Designing a minibinder against a formylmethanofuran dehydrogenase subunit E domain-containing protein from Bacteroidota

Target sequence: MKNCLQYRSNILPKWRGSLAIIILLFSSSCNNNEMPPTNAPGIQVNDTDFSKGRLGLKHDITLTDLEKFHGHLCDGLVVGFLGIREGLLQLYPNGVVDRTNTRIVSKGSPCLTDVAVYVSGGRYQFNSFYVSNSISGIYIIQRKDNKKTVSVKLKPGIKPPEINVLGAKAIKGELPACELDKLREMEDDFSEMLLSTNPKDNFTVTPVQGFKWAPVLKNDYSKTDILNKNTPKCNQ

Starting binder sequence: EKPIDILVIAKAVLEKEDKIYFKVHIYDLDKKKEVGAITVFFDKSKNSVDFELDGHLWRIAKVDGKLVLEMIKSKYDLQ

Structure prediction before any mutation:
């Protein structure tokens, strides 16, 4: 059973809503844009500048490929994959991403950086990738040929705030086993929600003017963010 | 002062035996635009959940066996 709830009111700034109308609606009365779960779409890529332009074969990069590269599927990997895809498709509207024509700045996350590196082939040493926590979203993506640039951001509030609250406690070692399991379940639920909803509803892709490509070389980023893997599972 | 005409929609985007996640949107109907959104976790074993959206305090609660979305406190009540 789907739940869809509505609240409509006229709110005066110094008056709590003069007519607060609470509307209980089942799913058939709300908008009909619910989507069934779908497979994650791929990212079609080529590499036009390899071998002096002699290698241009297209191939697909999938979330399954990312899972193999990263070592596991996590909510950060799903956020990164869906978000980078939205940004790349805006820069490459014909649906084929030229990785040798692309450079990326990633927020400093093990998951987001692995997505950026794998999808784009970008690397520090070739001036095609760097990490910066100064960007406001998850990625800045630029085409090299025309300097068109986009910022990719997960819309505020789309990630359940409870994940951040529990995550902060987990980093401090303050979560017992059952709350660690709850956090993992919520992260998996978040991944499922992202994969079963339209990415255009979850991500904002914004054109950026005058972006200064200025690599910041740092080596103090942690590859992992989970400390208590030996804690027994809940239910025991 | 002119009243502000708002619409808030909470739509279940994932429901399991023990929990519901709502995607809650707030629209300014005068400007015809969305001004905020949040994903809210509702534990079915609890009676309610409170959350902040667009500076207002909201609640999804069980009332007479049904889920109800209500404003607890307007951001203007702090003035």
């Amino acid at each position: 059973m789907k739940n869809c709830l509505q609240y409509r009111s006229n709110i005066l700034p110094k008056w709590r809503g003069s007519l607060a109308i609470i509307i209980l609606l089942f799913s058939s009365s709300c908008n009909n844009n619910e989507m069934p779960p779908t497979n994650a779409p791929g990212i079609q890529v080529n590499d036009t500048d390899f071998s002096k332009g002699r290698l241009g074969l297209k191939h697909d990069i999938t979330l399954t490929d990312l899972e193999k590269f990263h070592g596991h599927l996590c909510d950060g990997l799903v956020v990164g994959f869906l978000g980078i895809r939205e940004g790349l498709l805006q820069l490459y509207p014909n649906g084929v991403v030229d990785r040798t024509n692309t450079r990326i700045v990633s927020k400093g996350s093990p998951c987001l950086t692995d997505v950026a590196v794998y999808v784009s082939g970008g690397r520090y040493q070739f001036n095609s990738f760097y990490v910066s926590n100064s960007i406001s979203g998850i990625y800045i993506i630029q085409r090299k040929d025309n300097k068109k640039t986009v910022s990719v951001k997960l819309k505020p509030g789309i990630k359940p705030p409870e994940i951040n609250v529990l995550g902060a406690k987990a980093i401090k070692g303050e979560l017992p086993a059952c709350e660690l399991d709850k956090l993992r379940e919520m992260e998996d639920d978040f991944s499922e929600m992202l994969l079963s909803t339209n990415p255009k509803d979850n991500f904002t892709v914004t054109p950026v003017q005058g972006f200064k490509w200025a690599p910041v070389l740092k080596n103090d980023y942690s590859k992992t963010d989970i400390l208590n893997k030996n804690t027994p599972k809940c239910n025991q | 002062e002119k009243p502000i005409d708002i619409l808030v929609i909470a739509k279940a985007v994932l429901e399991k035996e023990d929990k519901i996640y709502f995607k809650v949107h707030i629209y300014d109907l005068d400007k015809k635009k969305e001004v905020g959104a949040i994903t809210v976790f509702f534990d079915k074993s609890k009676n309610s959940v409170d959350f902040e959206l667009d500076g207002h305090l909201w609640r999804i609660a069980k009332v007479d066996g049904k889920l109800v979305l209500e404003m607890i406190k307007s951001k203007y009540d702090l003035q």

All structures and binding outcomes here are computed predictions, with no measured affinities behind them.

What happens to binding if we give the binder L29W/D77R?

Result: Predicted binding gets weaker, so the starting design remains the current lead. The binder's loop residue Leu29 rests against the target's Arg8, whereas Trp29 meets a hydrophobic group of target residues, Leu19, Ile22, Ile23 and Phe26. The binder's Asp77 only grazes the target's Arg16, and Arg77 finds no lasting partner. Packing also disappears at the binder's Glu1, Ile6 and Ile9, which may outweigh the tryptophan's gains.

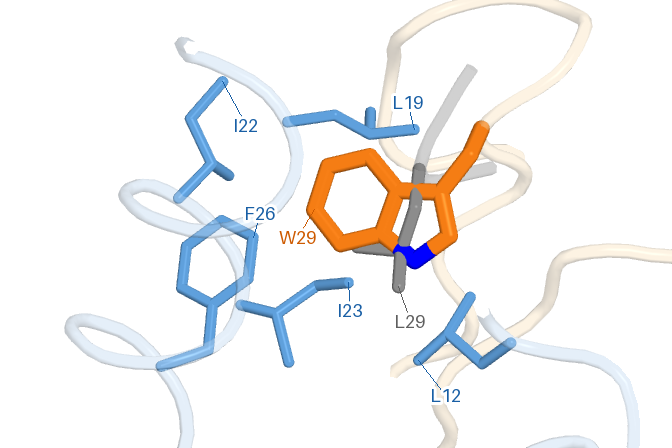
L29W near the target's Leu19, Ile22, Ile23 and Phe26, with the old binder laid onto the new pose, the old side chain gray, the new one orange and target residues blue. Here and below, any dashes link polar atoms that lie close in one sampled model; a bond that most other predictions lack is treated as absent in the text.

What would you expect if K11P/A37K were applied to the current lead?

Result: Expect much weaker binding, with no reliable model of the complex. Lys11, in the binder's first strand, lies against the target's Cys4 and hydrogen bonds to the backbone of its Asn31. Proline lacks a backbone NH and could distort this strand, which pairs with the target. A lysine replacing the binder's Ala37 might also crowd the target's Pro156 and Gly157, so either mutation could be responsible.

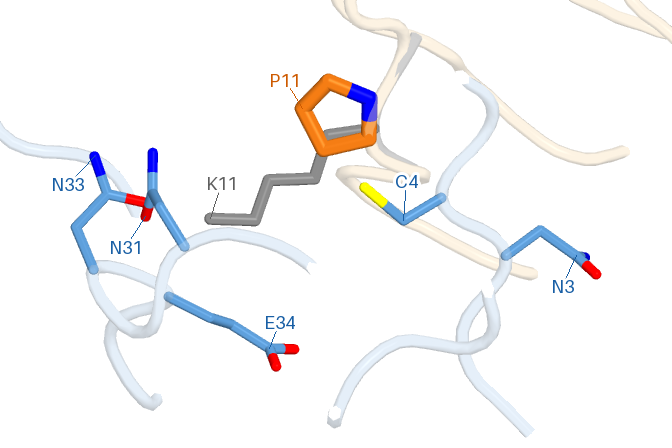
K11P laid onto the earlier pose, near the target's Asn3, Cys4 and Asn31.

Can I order E15S/Y76H without worrying about losing binding?

Result: No, binding is predicted to drop. The binder's Glu15 and its serine replacement both just brush the target's N-terminus. The clearer change is in a binder loop, where Tyr76 covers the target's Ile11 and Pro13 but the smaller, more polar His76 holds no steady contact. The pose shifts, and the binder's Ile4 loses its backbone pairing with the target's Ile11. Losing the tyrosine's cover is a plausible cause, though neither mutation is tried alone.

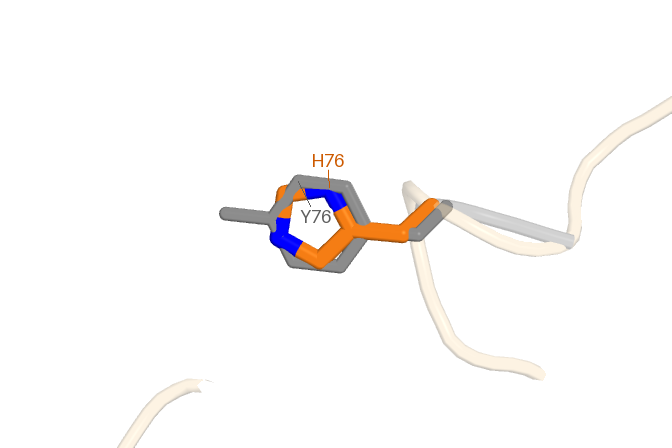
Y76H with the old binder laid onto the new pose and no target residue close enough to draw.

What happens to binding with D77F alone?

Result: It weakens in the prediction. The binder's loop exchanges a faint contact with the target's Arg16 for phenylalanine packing on the target's Gly17. Elsewhere, the binder's Glu15 gains a hydrogen bond to the target's Asn3, while its Glu1 leaves the target's Pro13. These small changes do not clearly explain the decline.

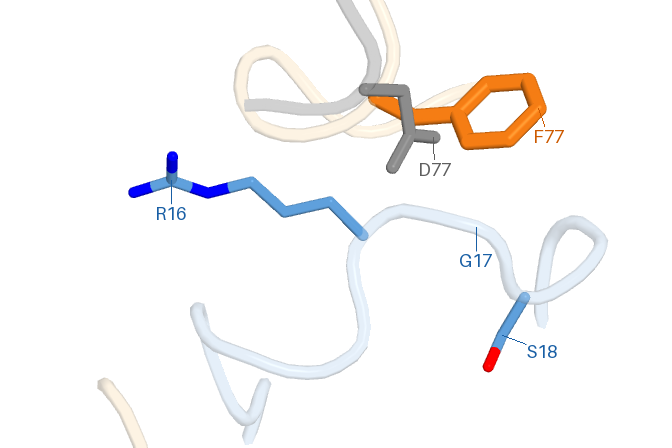
D77F beside the target's Arg16, Gly17 and Ser18.

What would you expect from I9Q/T39V?

Result: Expect weaker binding. In the binder's first strand, Gln9 keeps isoleucine's contact with the target's Gln6 and adds one with its Cys30. In the third strand, Thr39 pairs with the backbone of the target's Gly157, hydrogen bonds to the backbone of Ile158, and lies against Pro160 and Met193. Valine has a similar shape but no hydroxyl, and it loses the bond to Ile158. The target's Met193 also loses contact with binder positions 14, 21 and 39, suggesting that this patch loosens.

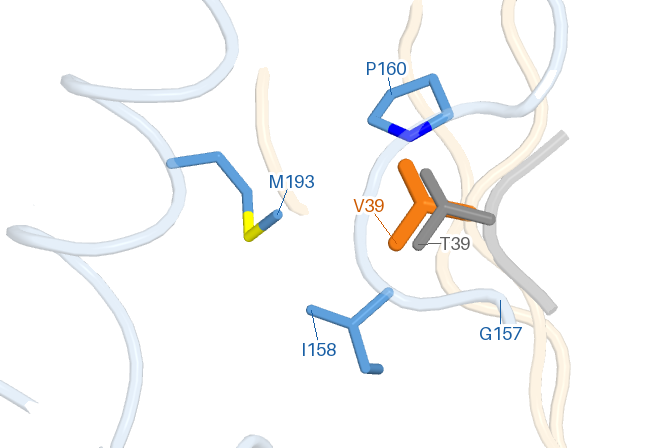
T39V among the target's Gly157, Ile158, Pro160 and Met193.

Can I order T39V/D77F and count on keeping binding?

Result: No, the model predicts a drop. The binder's Val39 again gives up the hydrogen bond to the target's Ile158 and the contact with Met193, and this time Phe77 has no steady partner. The binder's Ile4 and Ile6 also lose their hold on the target's Ile11. The hydroxyl looks useful, but D77F is unfavorable by itself, so the valine's share is uncertain.

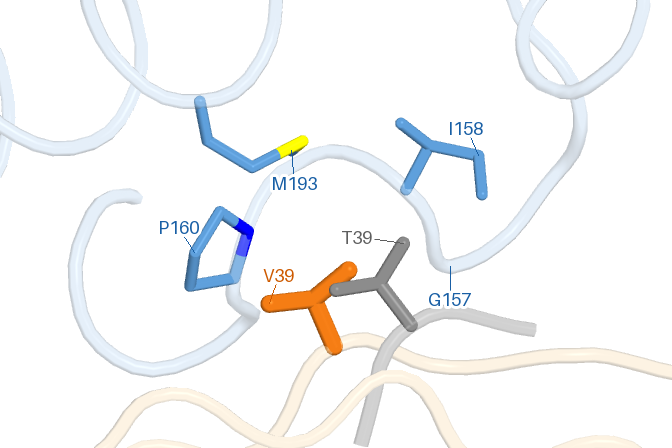
T39V in this variant, with the target's Gly157, Ile158, Pro160 and Met193.

What happens to binding if we go with I38A?

Result: Predicted binding falls sharply, and the model cannot place the binder with confidence. Ile38, in the binder's third strand, sits against the target's Pro161. Alanine removes most of that hydrophobic surface and is a poorer strand former, so it may both leave a gap and unsettle the binder's neighboring Thr39.

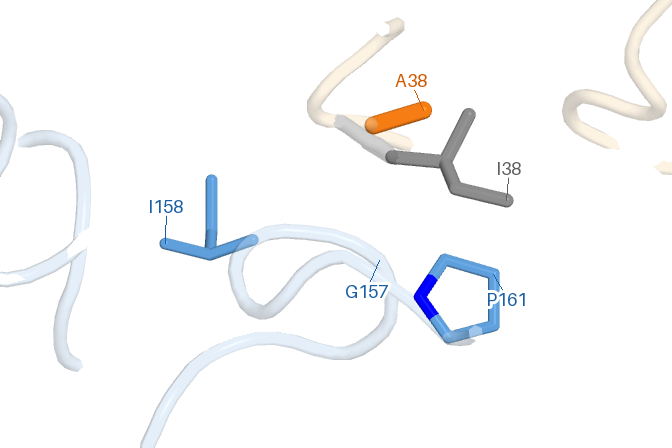
I38A near the target's Gly157, Ile158 and Pro161.

What would you expect if the current lead carried E1Q?

Result: Expect roughly unchanged binding, which leaves the lead as it is. The binder's terminal Glu1 rests on the target's Pro13, while Gln1 only skims its Leu12. The binder's Ile9 also slips off the target's Gln6. Neither those contacts nor the terminal side chain's charge seems to matter much.

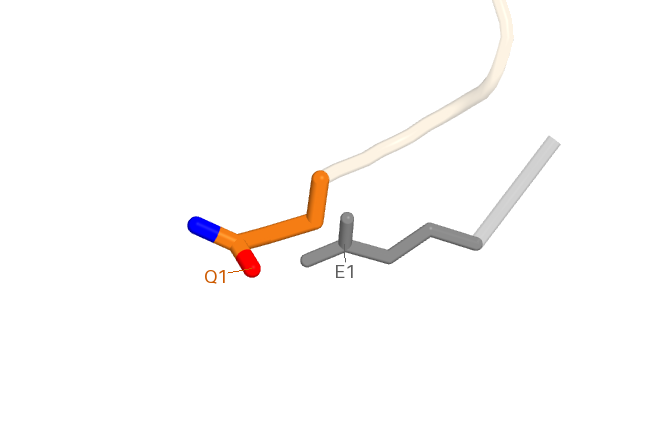
E1Q with the old binder laid onto the new pose and no target residue within drawing range.

Can I order I9Q by itself without losing binding?

Result: No, binding is expected to weaken. Both the old and new binder side chains lie against the target's Gln6, so the contacts offer no explanation. Isoleucine may simply support the strand better. This mutation could account for the decline with I9Q/T39V without any help from the valine.

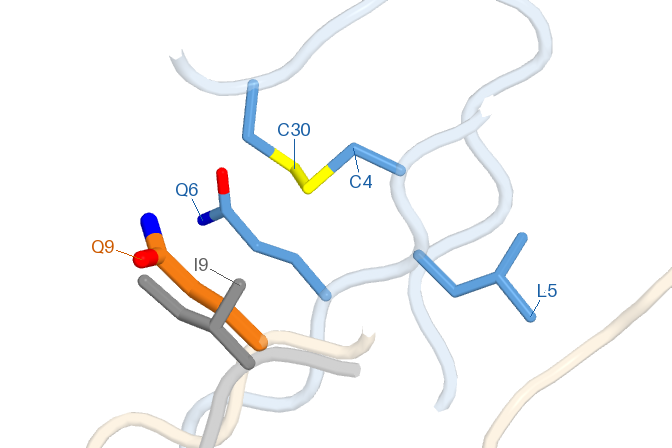
I9Q near the target's Cys4, Leu5, Gln6 and Cys30.

What happens to binding if we choose L14P/L69K?

Result: It gets far weaker in the prediction, with no dependable pose. The binder's Leu14 nestles against Asp189, Glu192 and Met193 on a target helix, and its Leu69 covers Leu5 and Tyr7 on the target's N-terminal strand. Proline could break the binder's first strand, while lysine brings a charge to a hydrophobic contact. Either could be enough.

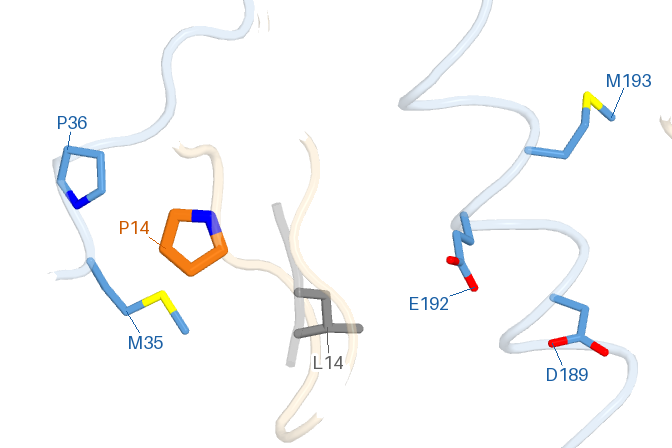
L14P near the target's Asp189, Glu192 and Met193.

What would you expect from E15T?

Result: Expect much weaker binding, as the model settles on no convincing complex. The binder's Glu15 hardly touches the target's Met1, Lys2 and Asn3, and threonine usually suits a strand. The earlier variant with serine here still docks, so the loss of negative charge is unlikely to be the whole story. The contacts leave this outcome unexplained.

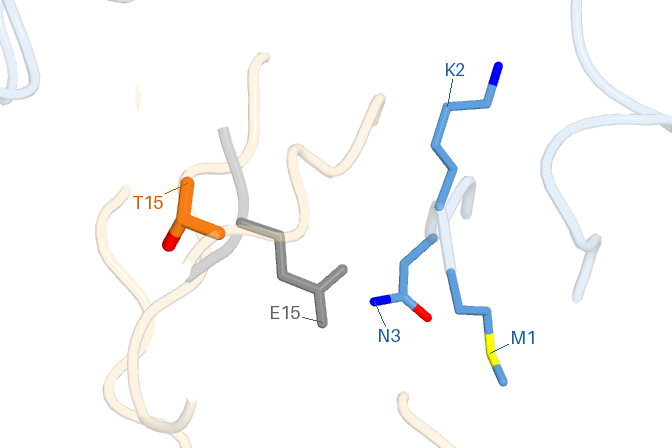
E15T laid onto the earlier pose, beside the target's Met1, Lys2 and Asn3.

Can I order K16F without putting binding at risk?

Result: No, predicted binding drops steeply and no trustworthy pose emerges. Lys16, in the binder's first strand, forms salt bridges with the target's Asp189 and Glu192. Phenylalanine can make neither and would set a nonpolar ring against acidic side chains. This face of the target helix appears to need a positive partner.

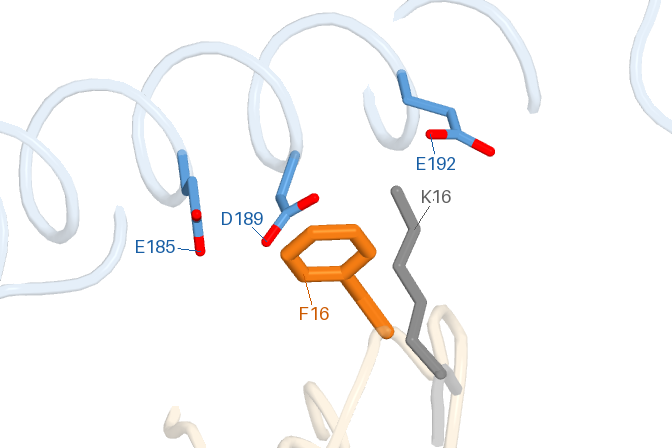
K16F laid onto the earlier pose, facing the target's Glu185, Asp189 and Glu192.

What happens to binding with L14A/I38L?

Result: The prediction is far weaker binding, again without a well-defined complex. Alanine shortens the binder side chain that reaches the target's Met193, and leucine changes the branching of the one that meets the target's Pro161. Both contacts may depend on a close fit, but the pair cannot tell us whether leucine alone would be tolerated at position 38.

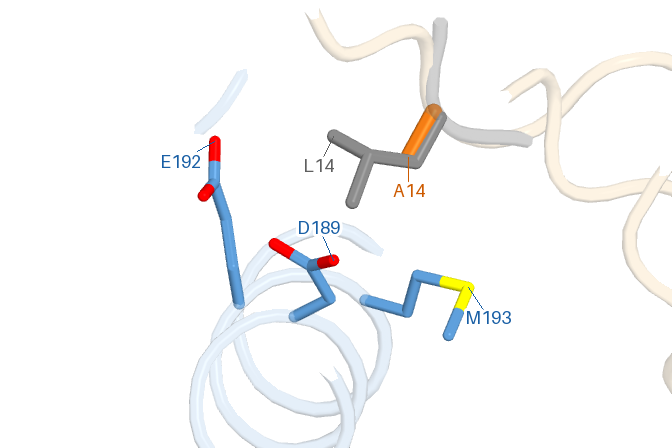
L14A laid onto the earlier pose, near the target's Asp189, Glu192 and Met193.

What would you expect if K23R/F41Y were applied?

Result: Expect stronger binding, and this variant becomes the current lead. In the binder's second strand, Arg23 keeps lysine's hydrogen bond to the target's Asn202 and adds packing against its Ile158. The binder's Tyr41 touches the target's Lys182 and Met186 just as phenylalanine does. The added packing may explain the gain, although the mutations are not tried separately.

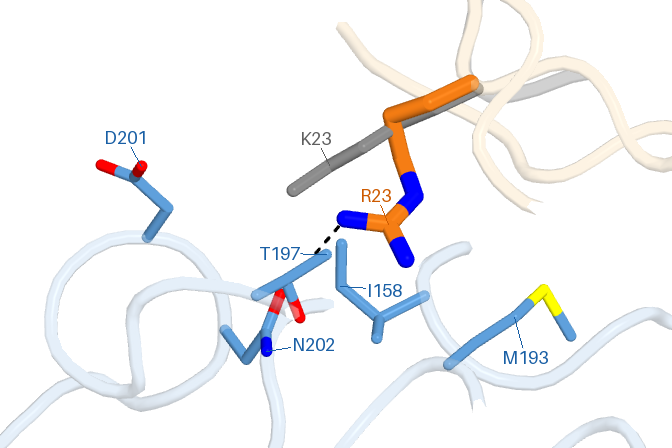
K23R near the target's Ile158, Met193, Asp201 and Asn202.

Can I add K19R without worrying about losing binding?

Result: Yes, binding is predicted to improve, and Arg19 joins Arg23 and Tyr41 in the current lead. Lys19, in the binder's second strand, already forms salt bridges with the target's Glu185 and Asp189. Arginine preserves both and also lies against Glu185. Its broad, flat guanidinium group probably fits this acidic surface more closely.

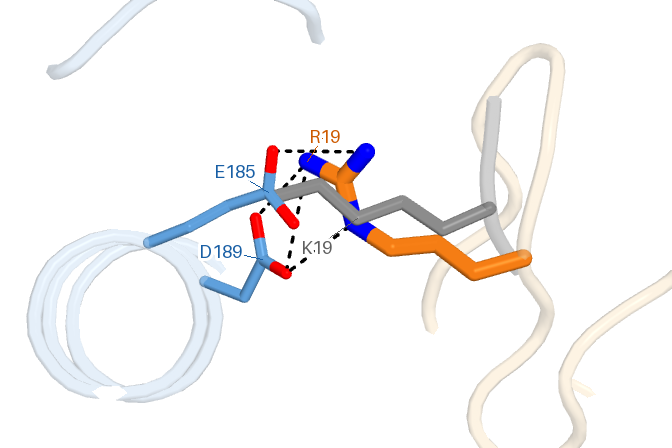
K19R facing the target's Glu185 and Asp189.

What happens to binding if we go with R23Q/E70Q?

Result: It improves in the prediction, and both mutations enter the current lead. The binder's Gln23 retains the contacts with the target's Ile158 and Asn202, so a positive charge seems unnecessary here. Binder position 70 has no steady contact before or after. The binder's His25, Glu34 and Ala37 newly engage the target's Asp201, Lys155 and Ile158, respectively, while Tyr41 leaves the target's Lys182 and Thr39 gives up one hydrogen bond to its Gly157. The gain may come from this wider adjustment, and neither mutation can take sole credit.

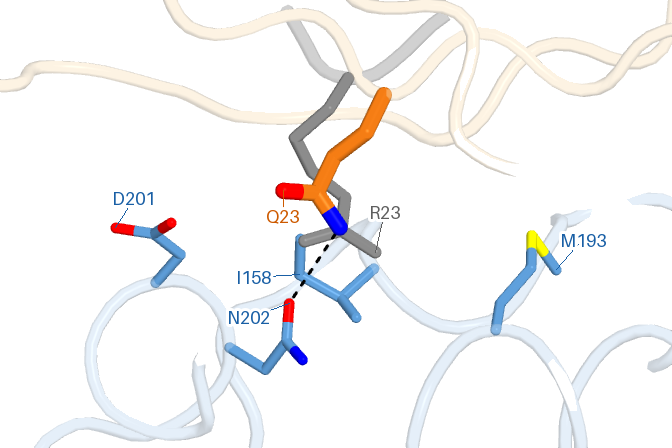
R23Q near the target's Ile158, Met193, Asp201 and Asn202.

What would you expect from V8I/I9M?

Result: Expect weaker binding, so neither mutation is kept. The binder's Ile8 preserves valine's backbone pairing and packing with the target's Tyr7. The binder's Ile9 makes only glancing contacts in the current lead, whereas Met9 settles against the target's Gln6 and Cys30. The contacts do not explain the decline, though methionine, like glutamine, lacks the branching near the backbone that suits isoleucine to a strand.

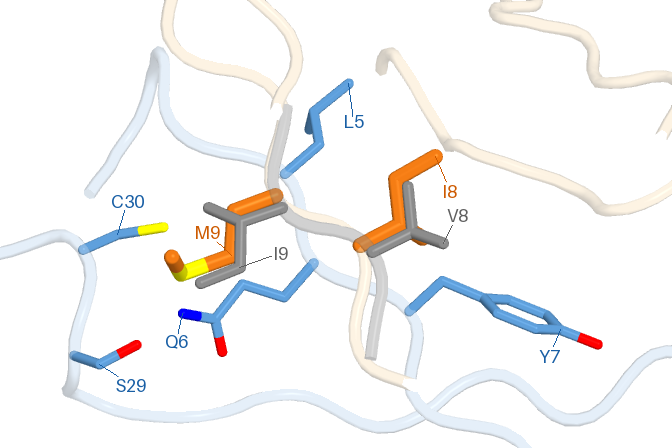
V8I/I9M beside the target's Leu5, Gln6, Tyr7 and Cys30.

The best design overall carries K19R/K23Q/F41Y/E70Q. It has a confidently modelled interface and is predicted to bind far better than the starting design.

Final binder sequence: EKPIDILVIAKAVLEKEDRIYFQVHIYDLDKKKEVGAITVYFDKSKNSVDFELDGHLWRIAKVDGKLVLQMIKSKYDLQ

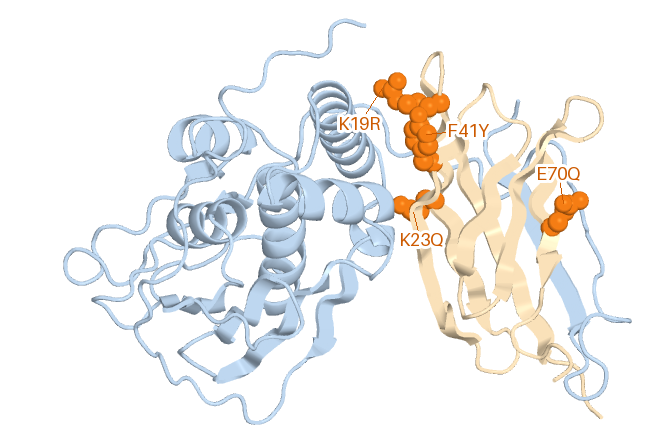
The whole final complex, with the target pale blue, the binder pale orange and the side chains that differ from the start as orange spheres.

The predictions favor a binder that grips two regions of this target. Along the target's N-terminal strand, binder positions 4, 6, 8, 10 and 12 pair backbone to backbone with Ile11, Ser9, Tyr7, Leu5 and Asn3. The binder's hydrophobic Trp58, Ile60, Leu67, Leu69 and Met71 cover that strand's nonpolar side chains, and its Asp5 meets the target's Arg8.

In the second region, the favored designs face the target's Glu185, Asp189 and Glu192 with positive side chains, lysine at binder position 16 and preferably arginine at 19. The binder's Leu14 and Tyr21 pack around the target's Met193, and its Ile38 supplies hydrophobic bulk against the target's Pro161. Threonine at binder position 39 offers a hydrogen bond to the backbone of the target's Ile158, while a long polar side chain at 23, glutamine in the best design, reaches both Ile158 and Asn202.

The predictions argue against shrinking the binder's Ile38, putting phenylalanine in place of Lys16, or replacing Ile9, Glu15 or Asp77 in the ways tried, modest as their contacts are. Paired mutations also suggest avoiding proline in the first strand, a charge at position 69 and the loss of Leu14 or Tyr76. The modelled gains come from variants that keep the key salt bridges and hydrogen bonds while adding a little packing around them.